Interviewer: This site, on a DUF1934 domain-containing protein from Bacillaceae, is mostly strands, with greasy and charged side chains close together. A binder must cover the former without stranding the latter away from water.

The target is: MNGEKESYELKLSGQFYEKSSGFFLKYDEVQEEGTIHTIVKFSQNEALILRSGAVKMRLPFHVDEQQNGSYDSPYGALLLSTQTNTLVHECTYNEQTVQGMLKLNYNLLMQESPVGTYRMNITFQGA

The starting minibinder, of 77 residues, is: NDFEYPAVLDKDSTLEFDEKALKSIYAKQFKKYIKDPGELEKYVYKEYLIFVAPQFDISAALFERNQKGGTKRRRSQ

This is the structural model for those sequences.
Amino acid sequence: MNGEKESYELKLSGQFYEKSSGFFLKYDEVQEEGTIHTIVKFSQNEALILRSGAVKMRLPFHVDEQQNGSYDSPYGALLLSTQTNTLVHECTYNEQTVQGMLKLNYNLLMQESPVGTYRMNITFQGA
Amino acid sequence: NDFEYPAVLDKDSTLEFDEKALKSIYAKQFKKYIKDPGELEKYVYKEYLIFVAPQFDISAALFERNQKGGTKRRRSQ
Repeated sequence: MNGEKESYELKLSGQFYEKSSGFFLKYDEVQEEGTIHTIVKFSQNEALILRSGAVKMRLPFHVDEQQNGSYDSPYGALLLSTQTNTLVHECTYNEQTVQGMLKLNYNLLMQESPVGTYRMNITFQGA
Repeated sequence: NDFEYPAVLDKDSTLEFDEKALKSIYAKQFKKYIKDPGELEKYVYKEYLIFVAPQFDISAALFERNQKGGTKRRRSQ
């Protein structure tokens, strides 16, 4: 047995933003060690996950090439790398409402060693 | 054309991860600063849990699970 598998479903309150540079989701997640503030930026072929608070990390994604990010551990920064398997998103919006989805599947490496595989699906709609 | 909306998100995530690989990476990094083997193992385990929790929201699920139902192998809610 070389791996563990975990799945979860969570309904969150957050914000959706549309900027010239792309779409953003912003939300908080409560953990035992504290609150994690997450920003997910996504555009045609790229995405970026930024986390701060109880953890601090930067995860960039590109559909065609491996990307490098970082995790700030108490004893120095650790290199993160992402290999994007799926990046799919749709966004429908006007001045009154928004509805959309983001599917992001990737392999994660830490210090150039494979450490896991992630599948993240988010659907979002205006409150 | 900038739009900003309060939003409700439904997040469904799955992680398959290598616990031994994660702990080995943390041990290699932390042993540069932590001499005591027991203290090293303690901090490696702590970082492993922190890393796994944000990626899966496992700790949030444990924190809130008593009030809510749902489907998962292990969950955050």

How are its variants compared?

Designer: Each mutant is built on the best design so far, the reference, and ranked against it. All structures and outcomes here are computed, with no experimental test.

Interviewer: What happens with A7S+F17R?

Designer: The modelled interface deteriorates sharply. In the reference, both binder residues make backbone hydrogen bonds, Ala7 with target Gly14 and Phe17 with target Glu4, and Phe17 also lies against target Glu4 and Glu6. The mutant cannot be placed reliably, and neither mutation can be blamed alone.

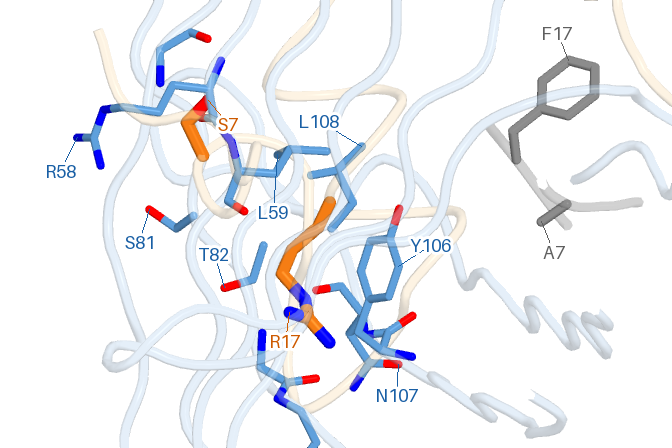
A7S+F17R laid onto the earlier pose, with old side chains gray, new ones orange and target residues, including Leu59, Tyr106 and Leu108, blue. Dashes in these pictures mark polar contacts in a single prediction; the description keeps to bonds found in a majority of the models.

Interviewer: And E16S, in the binder's strand?

Designer: It is far inferior by the score, with no dependable binding geometry. Glu16 pairs its backbone with target Thr117 and rests against target Lys5. Serine could keep the pairing, so the missing reach or negative charge may be responsible.

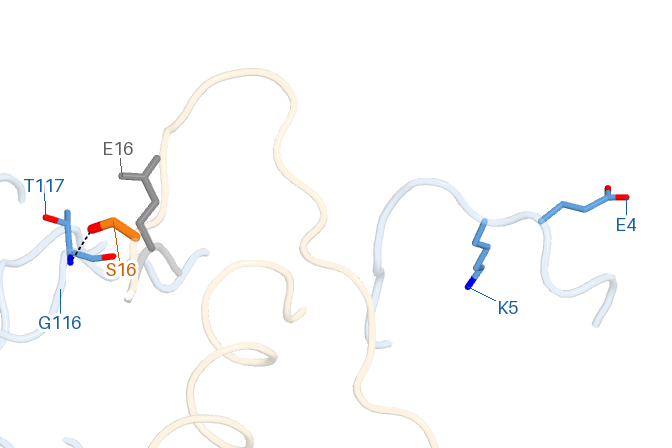
E16S with target Glu4, Lys5, Gly116 and Thr117.

Interviewer: How does D18V fare?

Designer: The calculation strongly disfavors it and leaves its placement uncertain. Binder Asp18 touches target Val115 and pairs with its backbone, just where the binder's strand gives way to its first helix. Aspartate often caps the start of a helix, a possible role that valine cannot fill.

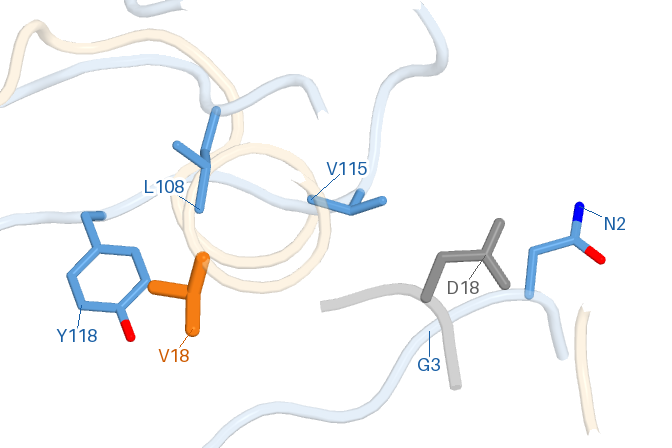
D18V laid onto the earlier pose, near target Leu108, Val115 and Tyr118.

Interviewer: What about F30M, in the first helix?

Designer: It is predicted to diminish binding greatly. Binder Phe30 leans on Tyr75 in a target loop, whereas the mutant has no trustworthy pose. Flexible methionine may be a poor substitute for a flat ring against that tyrosine.

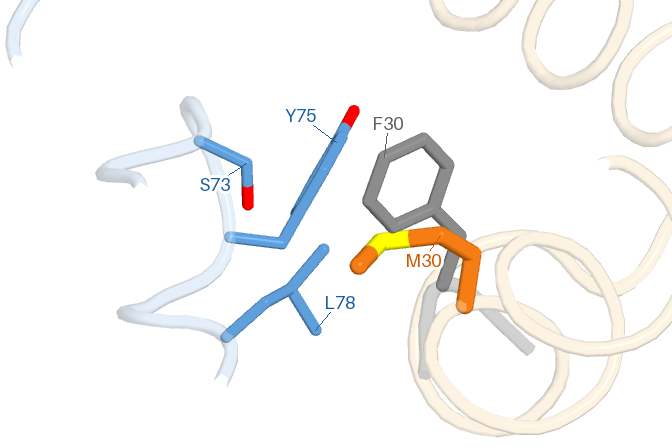
F30M beside target Ser73, Tyr75 and Leu78.

Interviewer: And L22D, in the same helix?

Designer: That is expected to reduce affinity severely, and no clear arrangement emerges. Binder Leu22 covers target Met110 and Val115. Aspartate would bring a charge against these nonpolar side chains, probably at a high cost in lost hydration.

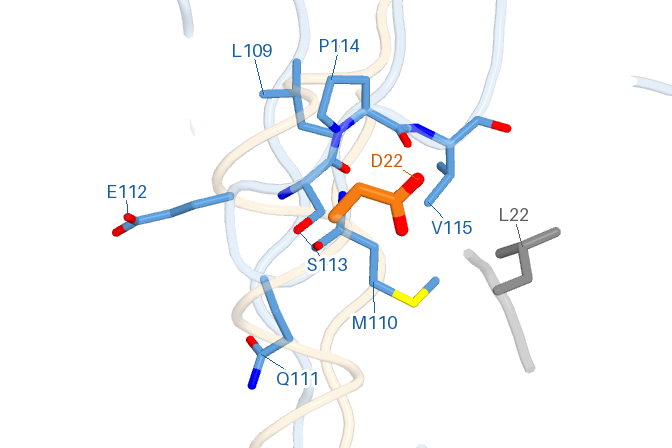
L22D laid onto the earlier pose, near target Met110, Gln111 and Val115.

Interviewer: What does L62F+K72M do?

Designer: This mutant is far inferior by the score and cannot be positioned with confidence. Neither binder Leu62, in the third helix, nor Lys72, in a loop, touches the target consistently in the reference, so the contacts do not explain the result.

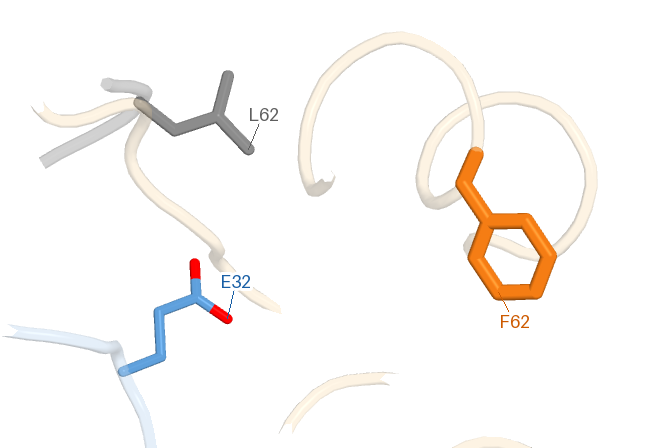
L62F laid onto the earlier pose, with target Glu32.

Interviewer: How about E4D, early in the strand?

Designer: The modelled interface deteriorates badly, leaving the pose unresolved. Binder Glu4 sits against target Tyr17. Aspartate keeps the charge but is shorter and generally less suited to strands, and either difference might matter.

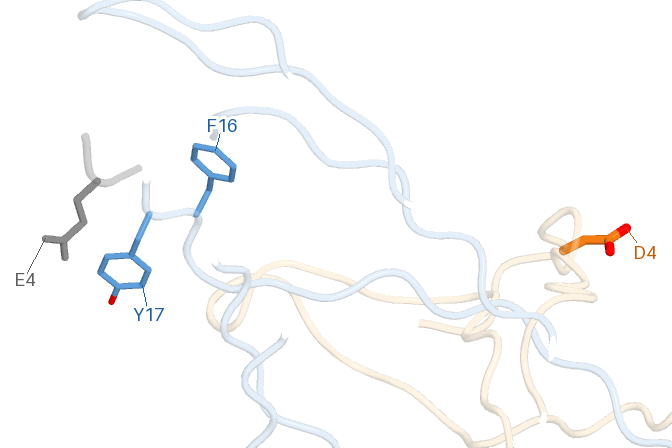
E4D laid onto the earlier pose, by target Phe16 and Tyr17.

Interviewer: What comes of L22Y?

Designer: It is heavily disfavored by the calculation, again without a reliable placement. Tyrosine may be too bulky or polar for the spot that leucine occupies on target Met110 and Val115. Together with L22D, this suggests a need for a moderately sized nonpolar side chain.

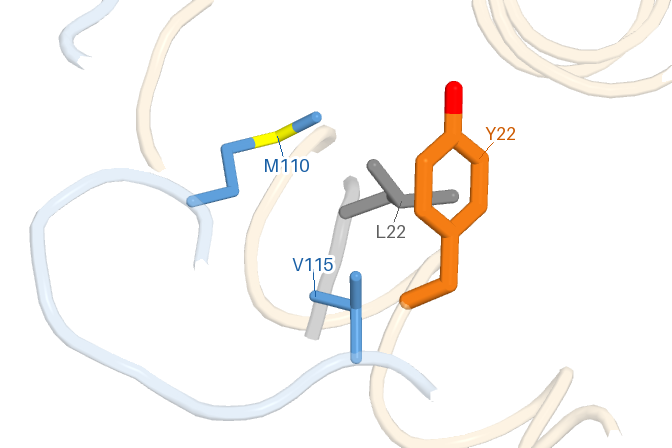
L22Y with target Met110 and Val115.

Interviewer: And K11Y, midway along the strand?

Designer: It is predicted to diminish binding. Tyrosine keeps the backbone pairing with target Leu10 and the hydrogen bond to target Tyr27, but loses lysine's salt bridge to target Glu29 and its contact with Met120. Those losses seem to outweigh removing a positive charge near target Arg51.

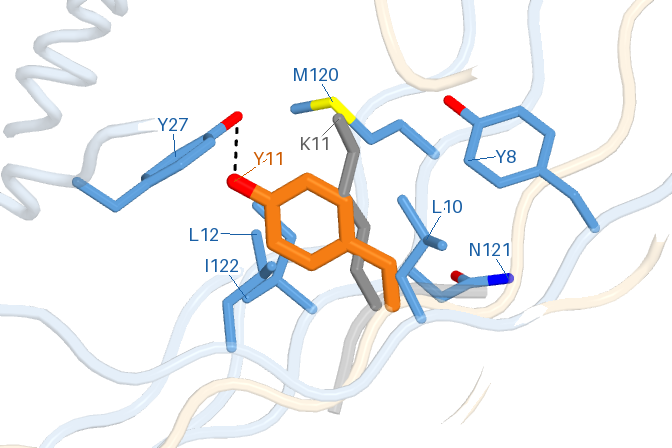
K11Y among target Leu10, Tyr27, Met120 and Ile122.

Interviewer: What is the result of Y26F?

Designer: The modelled interface improves, and this becomes the reference. In the first helix, Phe26 keeps tyrosine's contacts with target Leu78 and Met110 and adds target Tyr71. Binder Phe30 gains target Pro74, while binder Asp57 stops packing against target Glu29. Removing the hydroxyl plausibly lets the ring settle into this largely nonpolar patch.

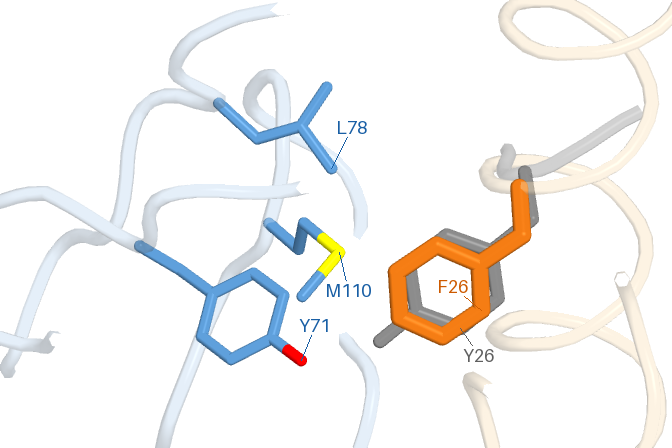
Y26F with target Tyr71, Leu78 and Met110.

Interviewer: How does L9S+I58H compare?

Designer: It is inferior by the score, and the binder shifts. Its Leu9 pairs with target Leu12 and nestles against Gly14, Leu25, Tyr27 and Ile122, while Ser9 holds no lasting contact. Binder loop position 58 trades target Tyr8 and Gln31 for Arg119. Losing leucine's hydrophobic anchor is a plausible cause, but the mutations are not separated.

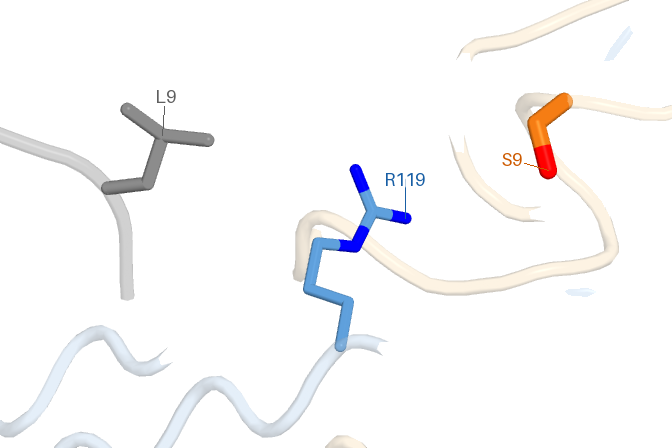
L9S, with the old binder laid onto the new pose and target Arg119 drawn.

Interviewer: And E4W?

Designer: Predicted binding is essentially unchanged, so the reference stays. Beyond glutamate's contact with target Tyr17, tryptophan reaches target Gln15, Phe16, Phe24 and Lys26. However, binder Phe3 loses its pairing with target Glu18 and its contact with Tyr93, which may cancel the gain. Considering E4D too, length or strand preference seems more important here than charge.

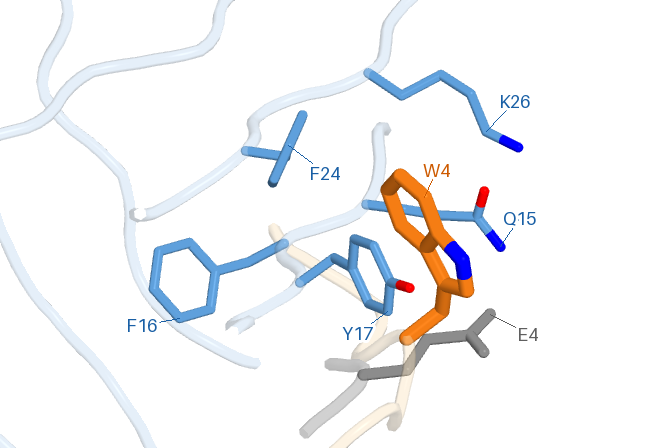
E4W with target Gln15, Phe16, Tyr17, Phe24 and Lys26.

Interviewer: What follows from A7N?

Designer: It is expected to reduce affinity. The binder adopts a different pose, in which Asn7 lacks alanine's backbone pairing with target Gly14 and finds no stable partner. A larger polar residue may fit this strand position poorly, which agrees with A7S+F17R, although that pair cannot confirm it.

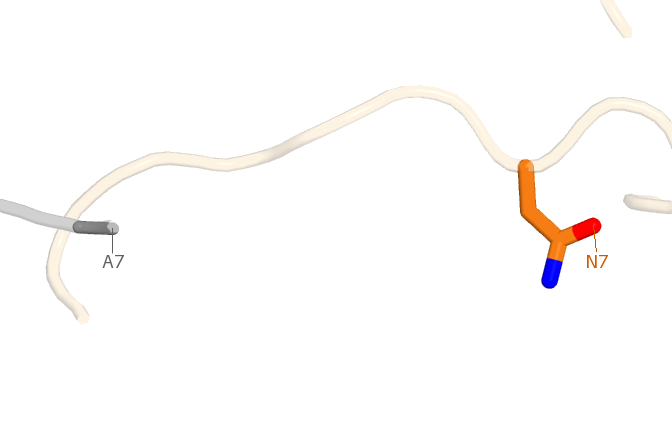
A7N, with the old binder laid onto the new pose and no target residue close enough to draw.

Interviewer: What about F56L, in the second helix?

Designer: It is predicted to boost binding and is carried forward with Y26F. Leucine retains phenylalanine's contact with target Tyr8 and adds target Glu6. Binder Gln55 and Asn66 gain hydrogen bonds to target Tyr118 and Tyr8 respectively, although binder Tyr5 lets go of target Asn94, Glu95 and Gln96. The smaller side chain may let its neighbors sit closer.

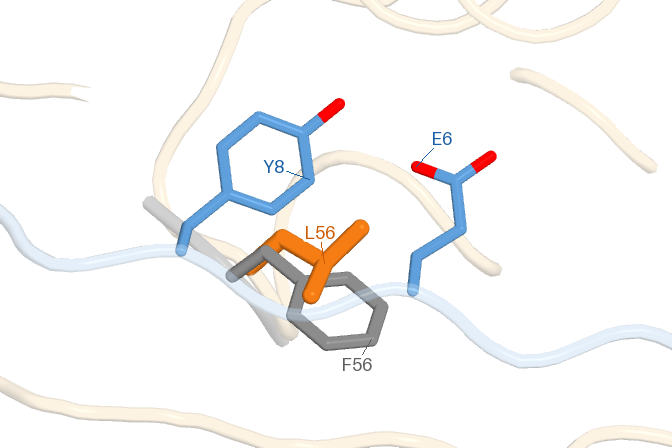
F56L beside target Glu6 and Tyr8.

Interviewer: And E47I, in that helix too?

Designer: The calculation strongly disfavors it. Binder Glu47 hydrogen-bonds to target Tyr71 and lies against both that ring and Pro74. Isoleucine keeps only the packing with Tyr71, possibly leaving its hydroxyl without a partner. Binder Gln55 also loses its bond to target Tyr118, and gains elsewhere, such as binder Tyr43 meeting target Tyr75, do not compensate.

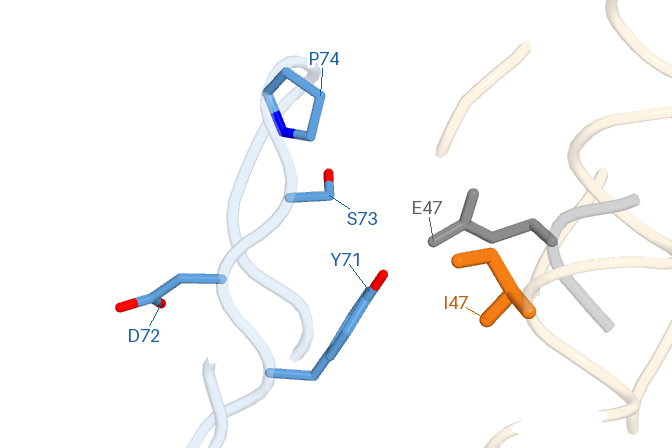
E47I with target Tyr71, Asp72, Ser73 and Pro74.

Interviewer: How does Y5A+P54T fare?

Designer: It is superior by the score and becomes the reference. In the strand, Ala5 gives up tyrosine's packing with target Phe16, Thr97 and Val98, but keeps the backbone pairing with Phe16 and adds a hydrogen bond to target Gln15. Binder Phe3 now meets target Phe16, Gln96 and Val98, perhaps filling the vacated space.

In the second helix, Thr54 keeps proline's contact with target Val55 and backbone bond to Arg51, and exchanges packing against target Ile36 for Arg51 and Met57. Binder Gln55 loses its side-chain bond to target Tyr118, so that bond appears dispensable. Neither mutation can be credited alone.

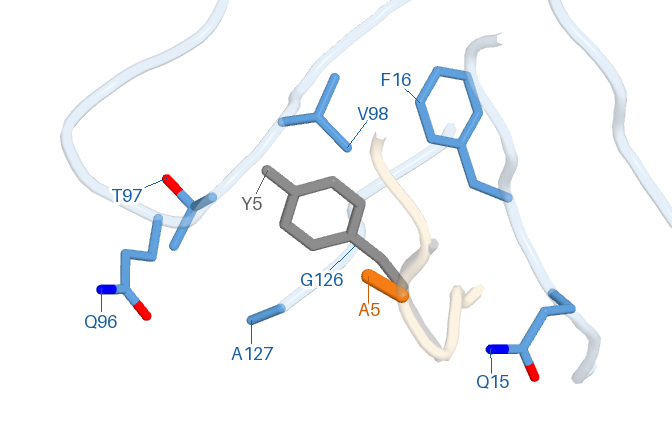
Y5A with target Gln15, Phe16, Val98, Gly126 and Ala127.

Interviewer: Which design ranks highest overall?

Designer: The one carrying Y5A+Y26F+P54T+F56L. It is far superior to the start by the score, and its interface is confidently predicted.

Its sequence is: NDFEAPAVLDKDSTLEFDEKALKSIFAKQFKKYIKDPGELEKYVYKEYLIFVATQLDISAALFERNQKGGTKRRRSQ

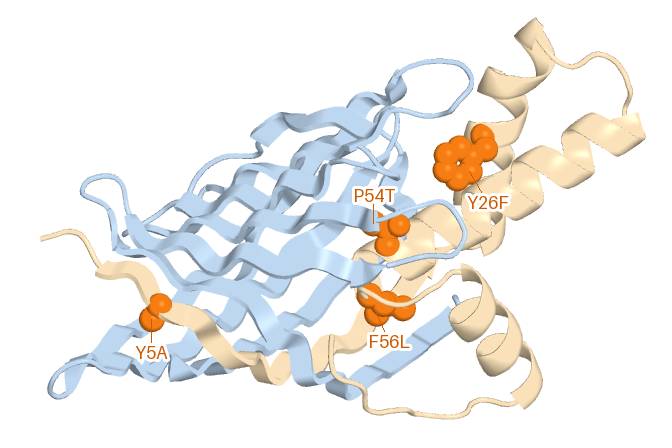
The whole final complex, with the target pale blue, the binder pale orange and side chains that differ from the start as orange spheres.

Interviewer: So what does this target want from a binder?

Designer: The predictions favor a long strand, binder positions 3 to 18, pairing its backbone with target strands on both sides. Along it they favor aromatic Phe3, small Ala7 and probably hydrophobic Leu9, with lysine over tyrosine at 11, glutamate over serine at 16 and aspartate over valine at 18. Position 4 accepts glutamate or tryptophan.

In the binder's first helix, they favor nonpolar cover: Leu22 on target Met110 and Val115, Phe26 on target Tyr71, Leu78 and Met110, and Phe30 on target Tyr75. In the second, they favor a hydrogen-bonding Glu47 for target Tyr71, leucine over phenylalanine at 56, and Thr54 in combination with Ala5.

They disfavor short polar replacements in the strand, aspartate or tyrosine at 22, a flexible chain replacing the ring at 30, and a purely nonpolar side chain at 47.